# Fitting a helical minibinder to a DUF2642 protein

A site built from both helices and strands poses a mixed chemical problem: a binder must cover nonpolar side chains while leaving backbone groups and charges with suitable partners. Here the site belonged to a DUF2642 domain-containing protein from Bacillaceae, and the binder had 93 residues. All structures and binding outcomes were computed rather than measured.

Target sequence: MYYSYEDVYGYFRDGYELSGEIVALVNPYVVQTLQSIVGRRITVETIRGSVSGTLRSVKPDHITLEEKEILTFVRMQQIVWFTPEK

Starting binder: SNEPPLPQEELKALIRENAEIVEELLRAAEETEDPARRRRLIEMMLSIVQYVNAGVVALFDIGGEEPDEEAEELYRRFLRVARRYRRLARRYQ

The two are predicted to dock like this:
């Protein structure tokens, strides 16, 4: 039997009695929130470590940070959380 | 700017409900002995963790309302969930 991520989530929701409708609507808000803070310095906590820089661009699959004229591309799938800095 | 920020109560509900979902998924991923199921759970959780994070940023760093005590507690709950997720993901990457 073949399962997509959406199939697995739906199956899991029924088995765990999750209120999962918000999850299904998820990710436009993430991209929108990041887009609203373009130009601010942020720290990104990834699976492998932290990276900081000025948020320069936001795409559905990655973001770009700039620090000391060096661009770092961070895949959305690697971002666990991000925090704007002062 | 035509688009007002979400009210604090809506943001708190978003954070609360989805942090609970991640906590349940974390327990399932920690308990299962099936590596393929665990990997799928870890992959599924990430988008939800990011959604909660967006709510936290909107509440604390974008919105115009002063966060109340419940908002502060939800922020701490989110950090615990995000760190727990990262530990699990690192362990089973």
């Amino acid at each position: 039997m073949y399962y997509s991520y959406e199939d697995v989530y739906g199956y899991f929701r029924d088995g765990y009695e999750l209120s999962g409708e918000i999850v299904a609507l998820v990710n436009p808000y993430v991209v929108q929130t990041l887009q609203s803070i373009v130009g601010r310095r942020i720290t990104v906590e990834t699976i492998r470590g932290s990276v900081s820089g000025t948020l320069r661009s936001v795409k559905p699959d990655h973001i770009t940070l700039e620090e000391k004229e060096i661009l770092t591309f961070v895949r959305m799938q690697q971002i666990v959380w991000f925090t704007p800095e002062k | 700017s035509n688009e007002p920020p979400l009210p604090q109560e809506e943001l708190k509900a978003l954070i609360r409900e989805n942090a609970e979902i991640v906590e349940e998924l974390l327990r399932a991923a920690e308990e299962t002995e099936d590596p393929a199921r665990r990997r799928r759970l870890i992959e599924m959780m990430l988008s939800i963790v990011q959604y909660v994070n967006a709510g936290v940023v909107a509440l604390f760093d974008i919105g115009g309302e002063e966060p109340d005590e419940e908002a502060e507690e939800l922020y701490r709950r989110f950090l615990r969930v995000a760190r727990r997720y990262r530990r699990l993901a690192r362990r089973y990457q």

Binder helix 2 initially ran across target Y29, V30, T33 and F82, while helix 3 lay against target V80 and W81. Each candidate was made from, and compared with, the best design so far, called the reference. Residues belong to the binder unless marked as the target's.

## N53Q

What N53Q did to predicted binding was weaken it greatly. N53, in helix 2, had rested against target W81 and F82 and hydrogen-bonded to the latter's backbone. With glutamine, no reliable complex emerged. The amide was still present, so the extra methylene may have carried it out of position.

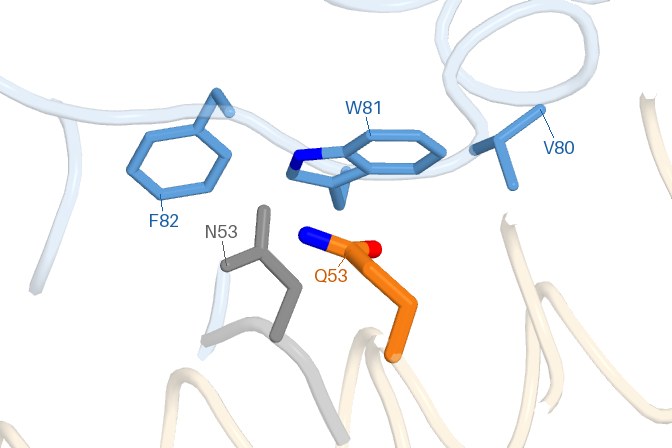
N53Q beside target V80, W81 and F82, with the old side chain gray, the new one orange and target residues blue. Here and below, any dashes link polar atoms that lie close in one sampled model; the discussion ignores those that don't recur across predictions.

## E17F, N53D and A58I

Modeling suggested that, with E17F, N53D and A58I, the binder lost much of its affinity. It could not be placed with confidence. E17 had lacked a steady partner, and A58 had only grazed target Y29. Aspartate lacks asparagine's side-chain hydrogen-bond donor, making N53D a plausible, though unisolated, cause.

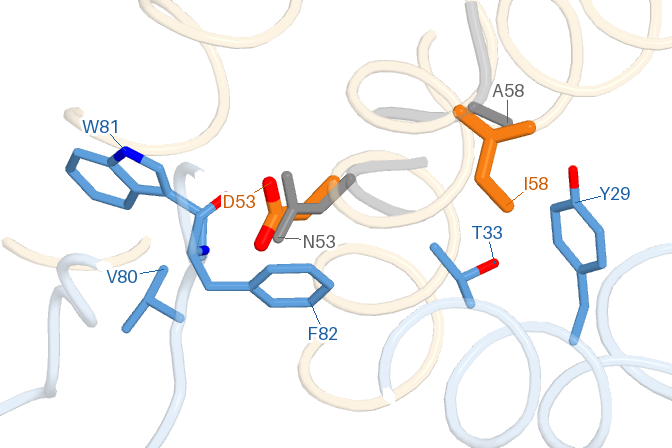
N53D and A58I with target Y29, T33, W81 and F82.

## L14P

L14P, in helix 1, appeared to impair modeled binding. Leucine had brushed target Y29, whereas proline made no lasting contact. The binder shifted, separating L25 from target F12 and I62 from target I37. Proline cannot donate a helical backbone hydrogen bond, so it may have distorted the helix.

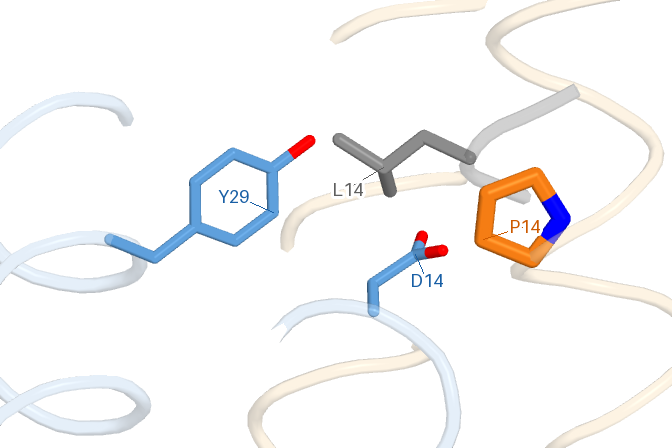
L14P with target D14 and Y29.

## L11F, E24D and Y51F

The predicted effect of L11F, E24D and Y51F was to weaken binding. In a shifted pose, F11 reached target Y5, and F51 kept tyrosine's contact with target Y29 while adding target V8 and F12. Position 24 remained unengaged. Meanwhile L25, M44 and R86 lost packing, which may have outweighed the new aromatic contacts.

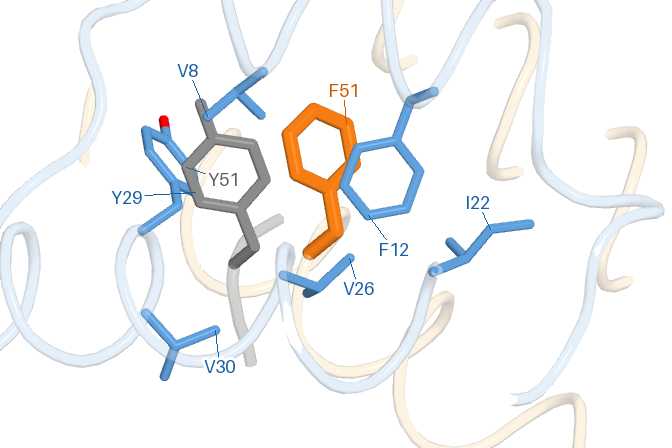
Y51F with target V8, F12 and Y29.

## M44K

Modeling suggested that, upon M44K, the binder gained affinity. This helix 2 methionine had leaned on target V8. Lysine only skimmed target F12, against which I48 now settled. The contacts did not clearly explain the gain, though a charge may suit a partly exposed position. M44K was carried forward.

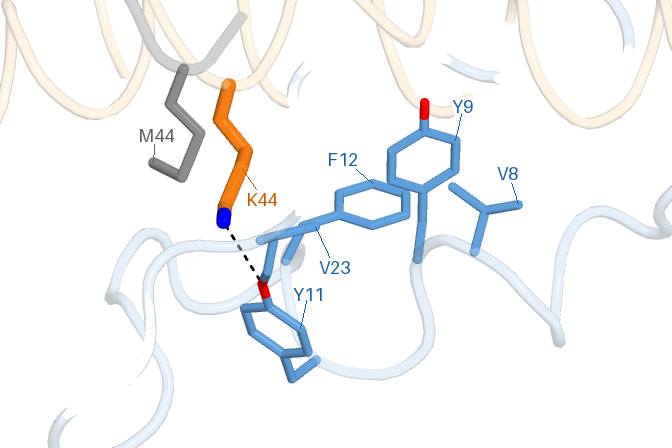
M44K with target V8 and F12.

## S47K and A54R

The next candidate carried S47K and A54R, which appeared to impair modeled binding severely. No dependable pose was found. S47 had had no steady partner, but A54, also in helix 2, had nestled among target Y29, V30 and T33. That largely nonpolar space probably could not accommodate a long, charged arginine, although S47K may have contributed.

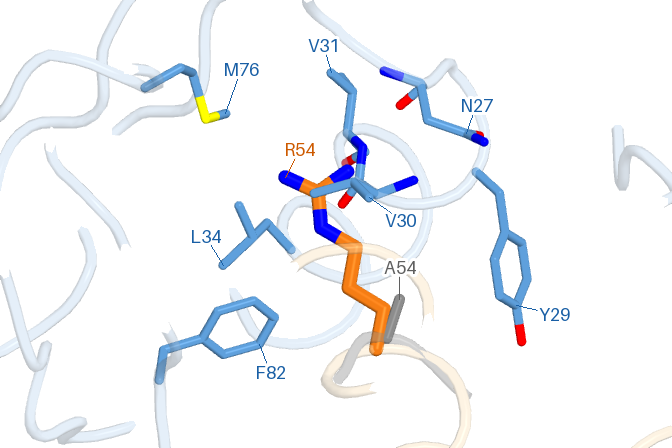
A54R with target Y29, V30 and F82.

## L79K and Y85F

What L79K and Y85F did to predicted binding was strengthen it greatly. In helix 3, L79 had scarcely reached target W81. Lysine lay against that ring and formed a salt bridge with target E45, using both its hydrocarbon stem and its charged tip. F85 kept tyrosine's contact with target V80, a nonpolar partner with no use for a hydroxyl.

The binder also moved, so that V49 packed against target W81 and Y75 hydrogen-bonded to it. Neither substitution was tested alone, and both entered the reference.

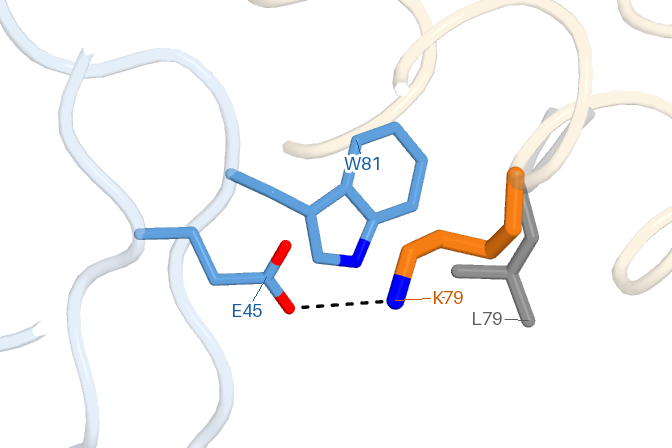
L79K with target E45 and W81.

## S47N

Modeling suggested that, upon S47N, the binder retained about the same affinity. Where serine had been unengaged, asparagine lightly touched target L18, V23 and V26, nonpolar side chains that probably offered an amide little. The reference kept serine.

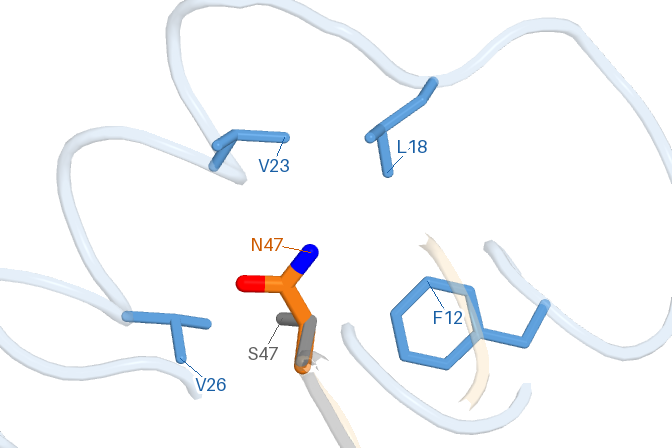
S47N with target L18, V23 and V26.

## K79W

When K79W was modeled, it appeared to impair binding. Tryptophan met target W81 and T83 but gave up the salt bridge to target E45. The binder shifted, and target W81 lost its V49 packing and Y75 hydrogen bond. The bulky ring may have disturbed that arrangement.

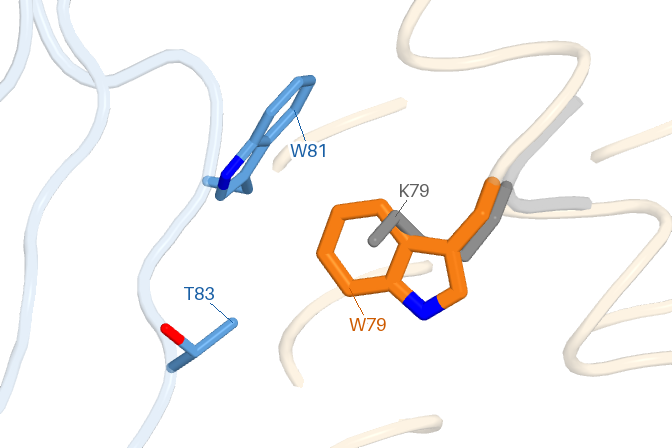
K79W with target W81 and T83.

## E43L, A54L and Y75R

Together, E43L, A54L and Y75R weakened predicted binding sharply. Position 43 stayed out of contact. L54 kept alanine's partners and added target F82, but the pose changed and V57 left target T33. R75 lost tyrosine's hold on target W81. Crowding at 54, loss of the ring at 75, or both could have been responsible.

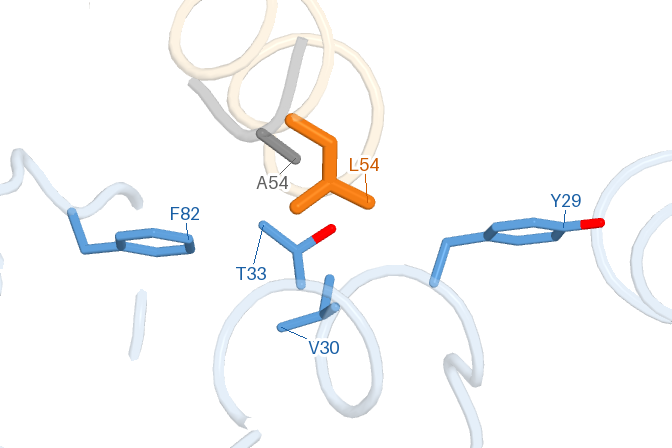
A54L with target Y29, V30, T33 and F82.

## R86K

Modeling suggested that, upon R86K, the binder lost a great deal of affinity. This helix 3 arginine had hydrogen-bonded to the backbone of target T46. Lysine stayed against target V80 but paired with target E45, and the shifted binder lost the V49 packing and Y75 hydrogen bond at target W81. Charge was conserved, so arginine's reach and branched hydrogen-bonding tip probably mattered.

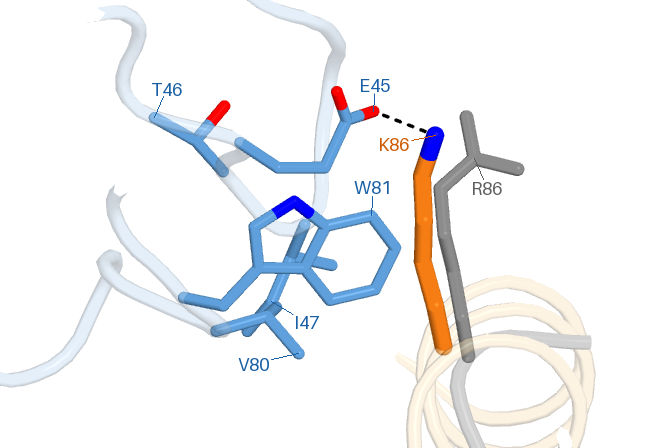
R86K with target E45, T46, V80 and W81.

## N2L and A13E

N2L and A13E appeared to impair modeled binding heavily. In the N-terminal loop, N2 had grazed target Q32, whereas leucine rested on target S36. Position 13 had no steady contact before or after. V49 and Y75 both disengaged from target W81, a distant effect that the local contacts did not explain.

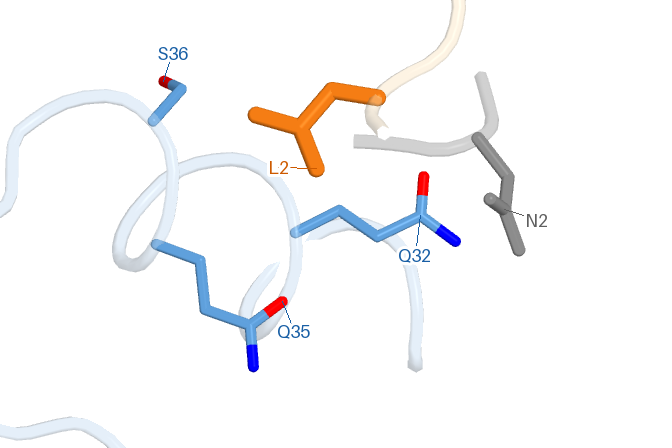
N2L with target Q32, Q35 and S36.

## D61V and K79L

What D61V and K79L did to computed binding was weaken it. V61, in helix 2, touched target P84 as aspartate had. L79 still met target W81 but could not form the salt bridge, and V49 and Y75 let go of that ring. This suggested that lysine had contributed to the earlier gain.

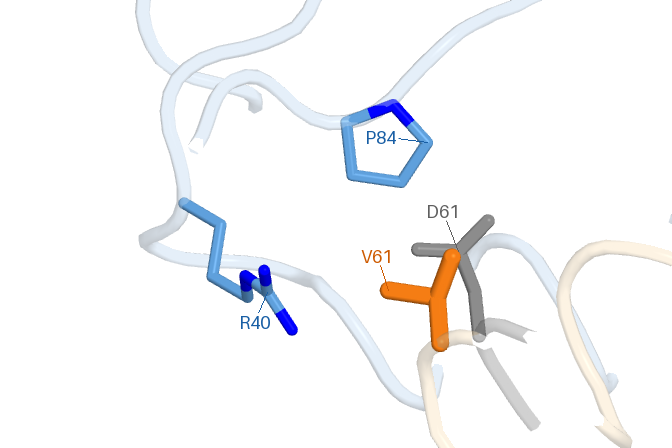
D61V with target R40 and P84.

## D61V and R83Q

Modeling suggested that, with D61V and R83Q, the binder roughly retained its affinity. V61 again lay on target P84, and Q83 hydrogen-bonded to target E45, where arginine had lacked a steady partner. Tolerance of D61V here pointed to K79L as the likelier liability in the previous candidate. Neither substitution was kept.

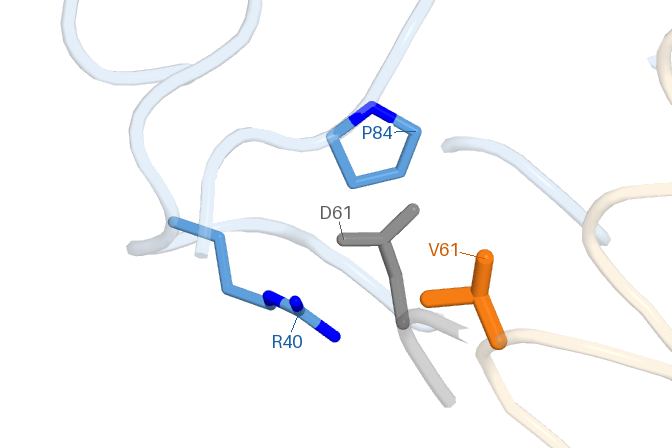
D61V beside target R40 and P84.

## I21K, K79E and R90H

I21K, K79E and R90H appeared to leave modeled binding essentially unaffected. Position 21 remained unengaged, and E79 lost lysine's contacts with target E45 and W81. H90 packed against target I47, which arginine had only brushed, and D61 gained a salt bridge to target R40.

These gains may have compensated, or the bridge at 79 may have mattered less than the V49 and Y75 contacts, which survived. The reference was unchanged.

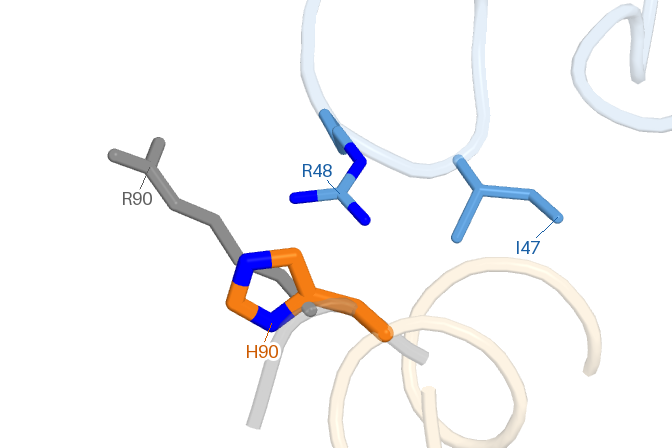
R90H with target I47 and R48.

## L14A and A89R

The predicted effect of L14A and A89R was to weaken binding drastically. No credible complex remained. In the reference, L14 lay against target Y2, and A89, in helix 3, against target I47. Trimming one nonpolar contact or forcing a bulky charge into the other could each explain the loss.

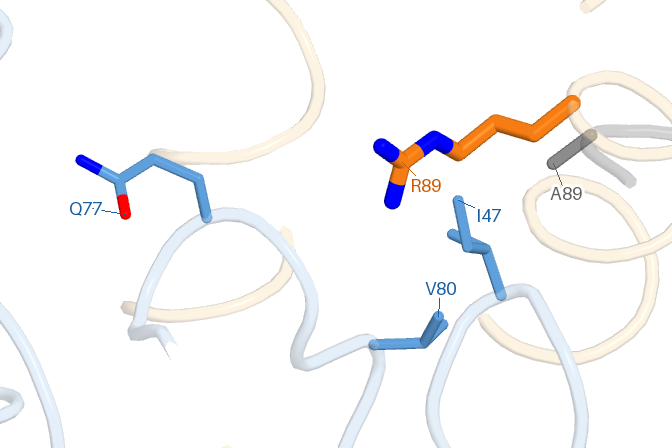
A89R with target I47, Q77 and V80.

## Q93V

Modeling suggested that, upon Q93V, affinity stayed about level. The terminal glutamine had touched target R48, and valine found no steady partner, so that contact seemed dispensable. The reference kept glutamine.

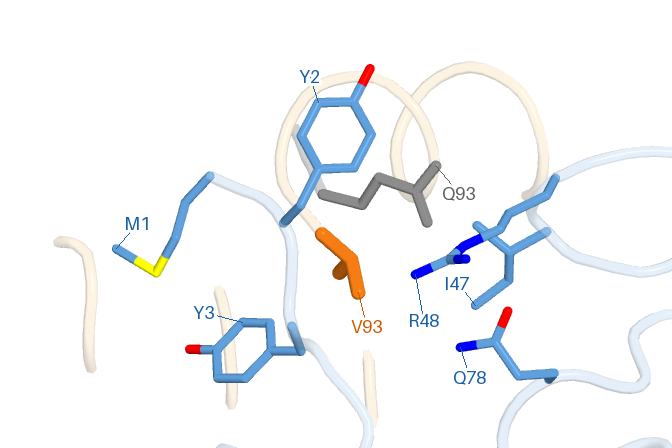
Q93V with target I47, R48 and Q78.

## G55R, K79T and R86K

G55R, K79T and R86K appeared to impair modeled binding severely. R55 leaned on target Y29, which glycine had hardly reached, but T79 lost both of lysine's partners. K86 again traded the backbone bond to target T46 for a salt bridge to target E45, and the binder shifted. R86K had been costly alone and may have sufficed here.

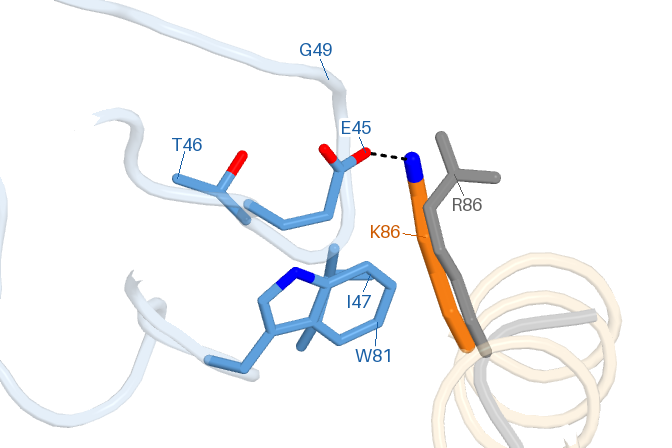
R86K with target E45, T46 and W81.

## E43R, V56I and R83Q

What E43R, V56I and R83Q did to predicted binding was strengthen it. None of these positions had been in steady contact. Now R43 grazed target Y5, Q83 hydrogen-bonded to target E45, and I56, one carbon larger than valine, reached target W81, as did A82. Since R83Q had brought no gain alongside D61V, fuller packing around the ring was a plausible explanation, though not an isolated one. All three substitutions were kept.

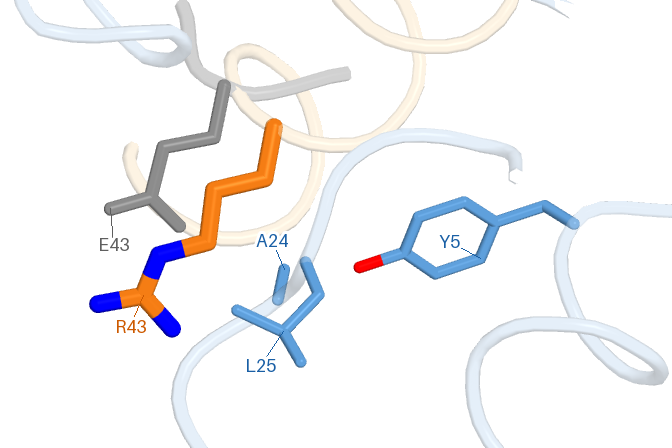
E43R with target Y5, A24 and L25.

## The resulting design

The best design combined E43R, M44K, V56I, L79K, R83Q and Y85F, and was predicted to bind far better than the start, with a confidently modeled interface.

Final binder: SNEPPLPQEELKALIRENAEIVEELLRAAEETEDPARRRRLIRKMLSIVQYVNAGIVALFDIGGEEPDEEAEELYRRFKRVAQRFRRLARRYQ

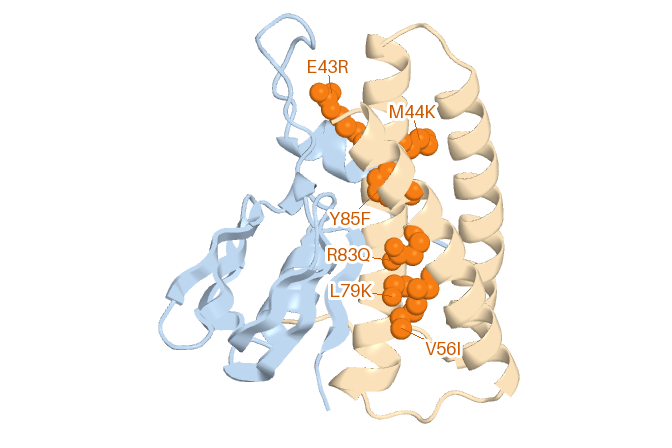
The final complex, with the target pale blue, the binder pale orange and side chains that differ from the start as orange spheres.

## What the predictions favored

On helix 2, the predictions favored a close fit: asparagine at 53 bonding to the backbone of target F82, and a small alanine at 54 against target Y29, V30 and T33. Q50, never varied, added backbone bonds to target M76 and I79. Lysine was preferred to methionine at 44.

Target W81 was the hub, surrounded by nonpolar V49, I56 and A82, aromatic Y75 and F78, and K79. Every candidate that lost the V49 packing and Y75 hydrogen bond there was predicted to bind more weakly. Further along helix 3, the favored design offered K79 and Q83 to target E45, F85 to target V80, arginine at 86 to the backbone of target T46, and a compact A89 to target I47.

The predictions argued directly against proline at 14, glutamine at 53, tryptophan at 79 and lysine at 86. Large side chains at 54 or 89, alanine at 14 and arginine at 75 also fared poorly, though only in combinations, as did N2L with A13E. Overall, the predictions favored keeping the hydrogen bonds to the target's backbone while packing closely around target W81.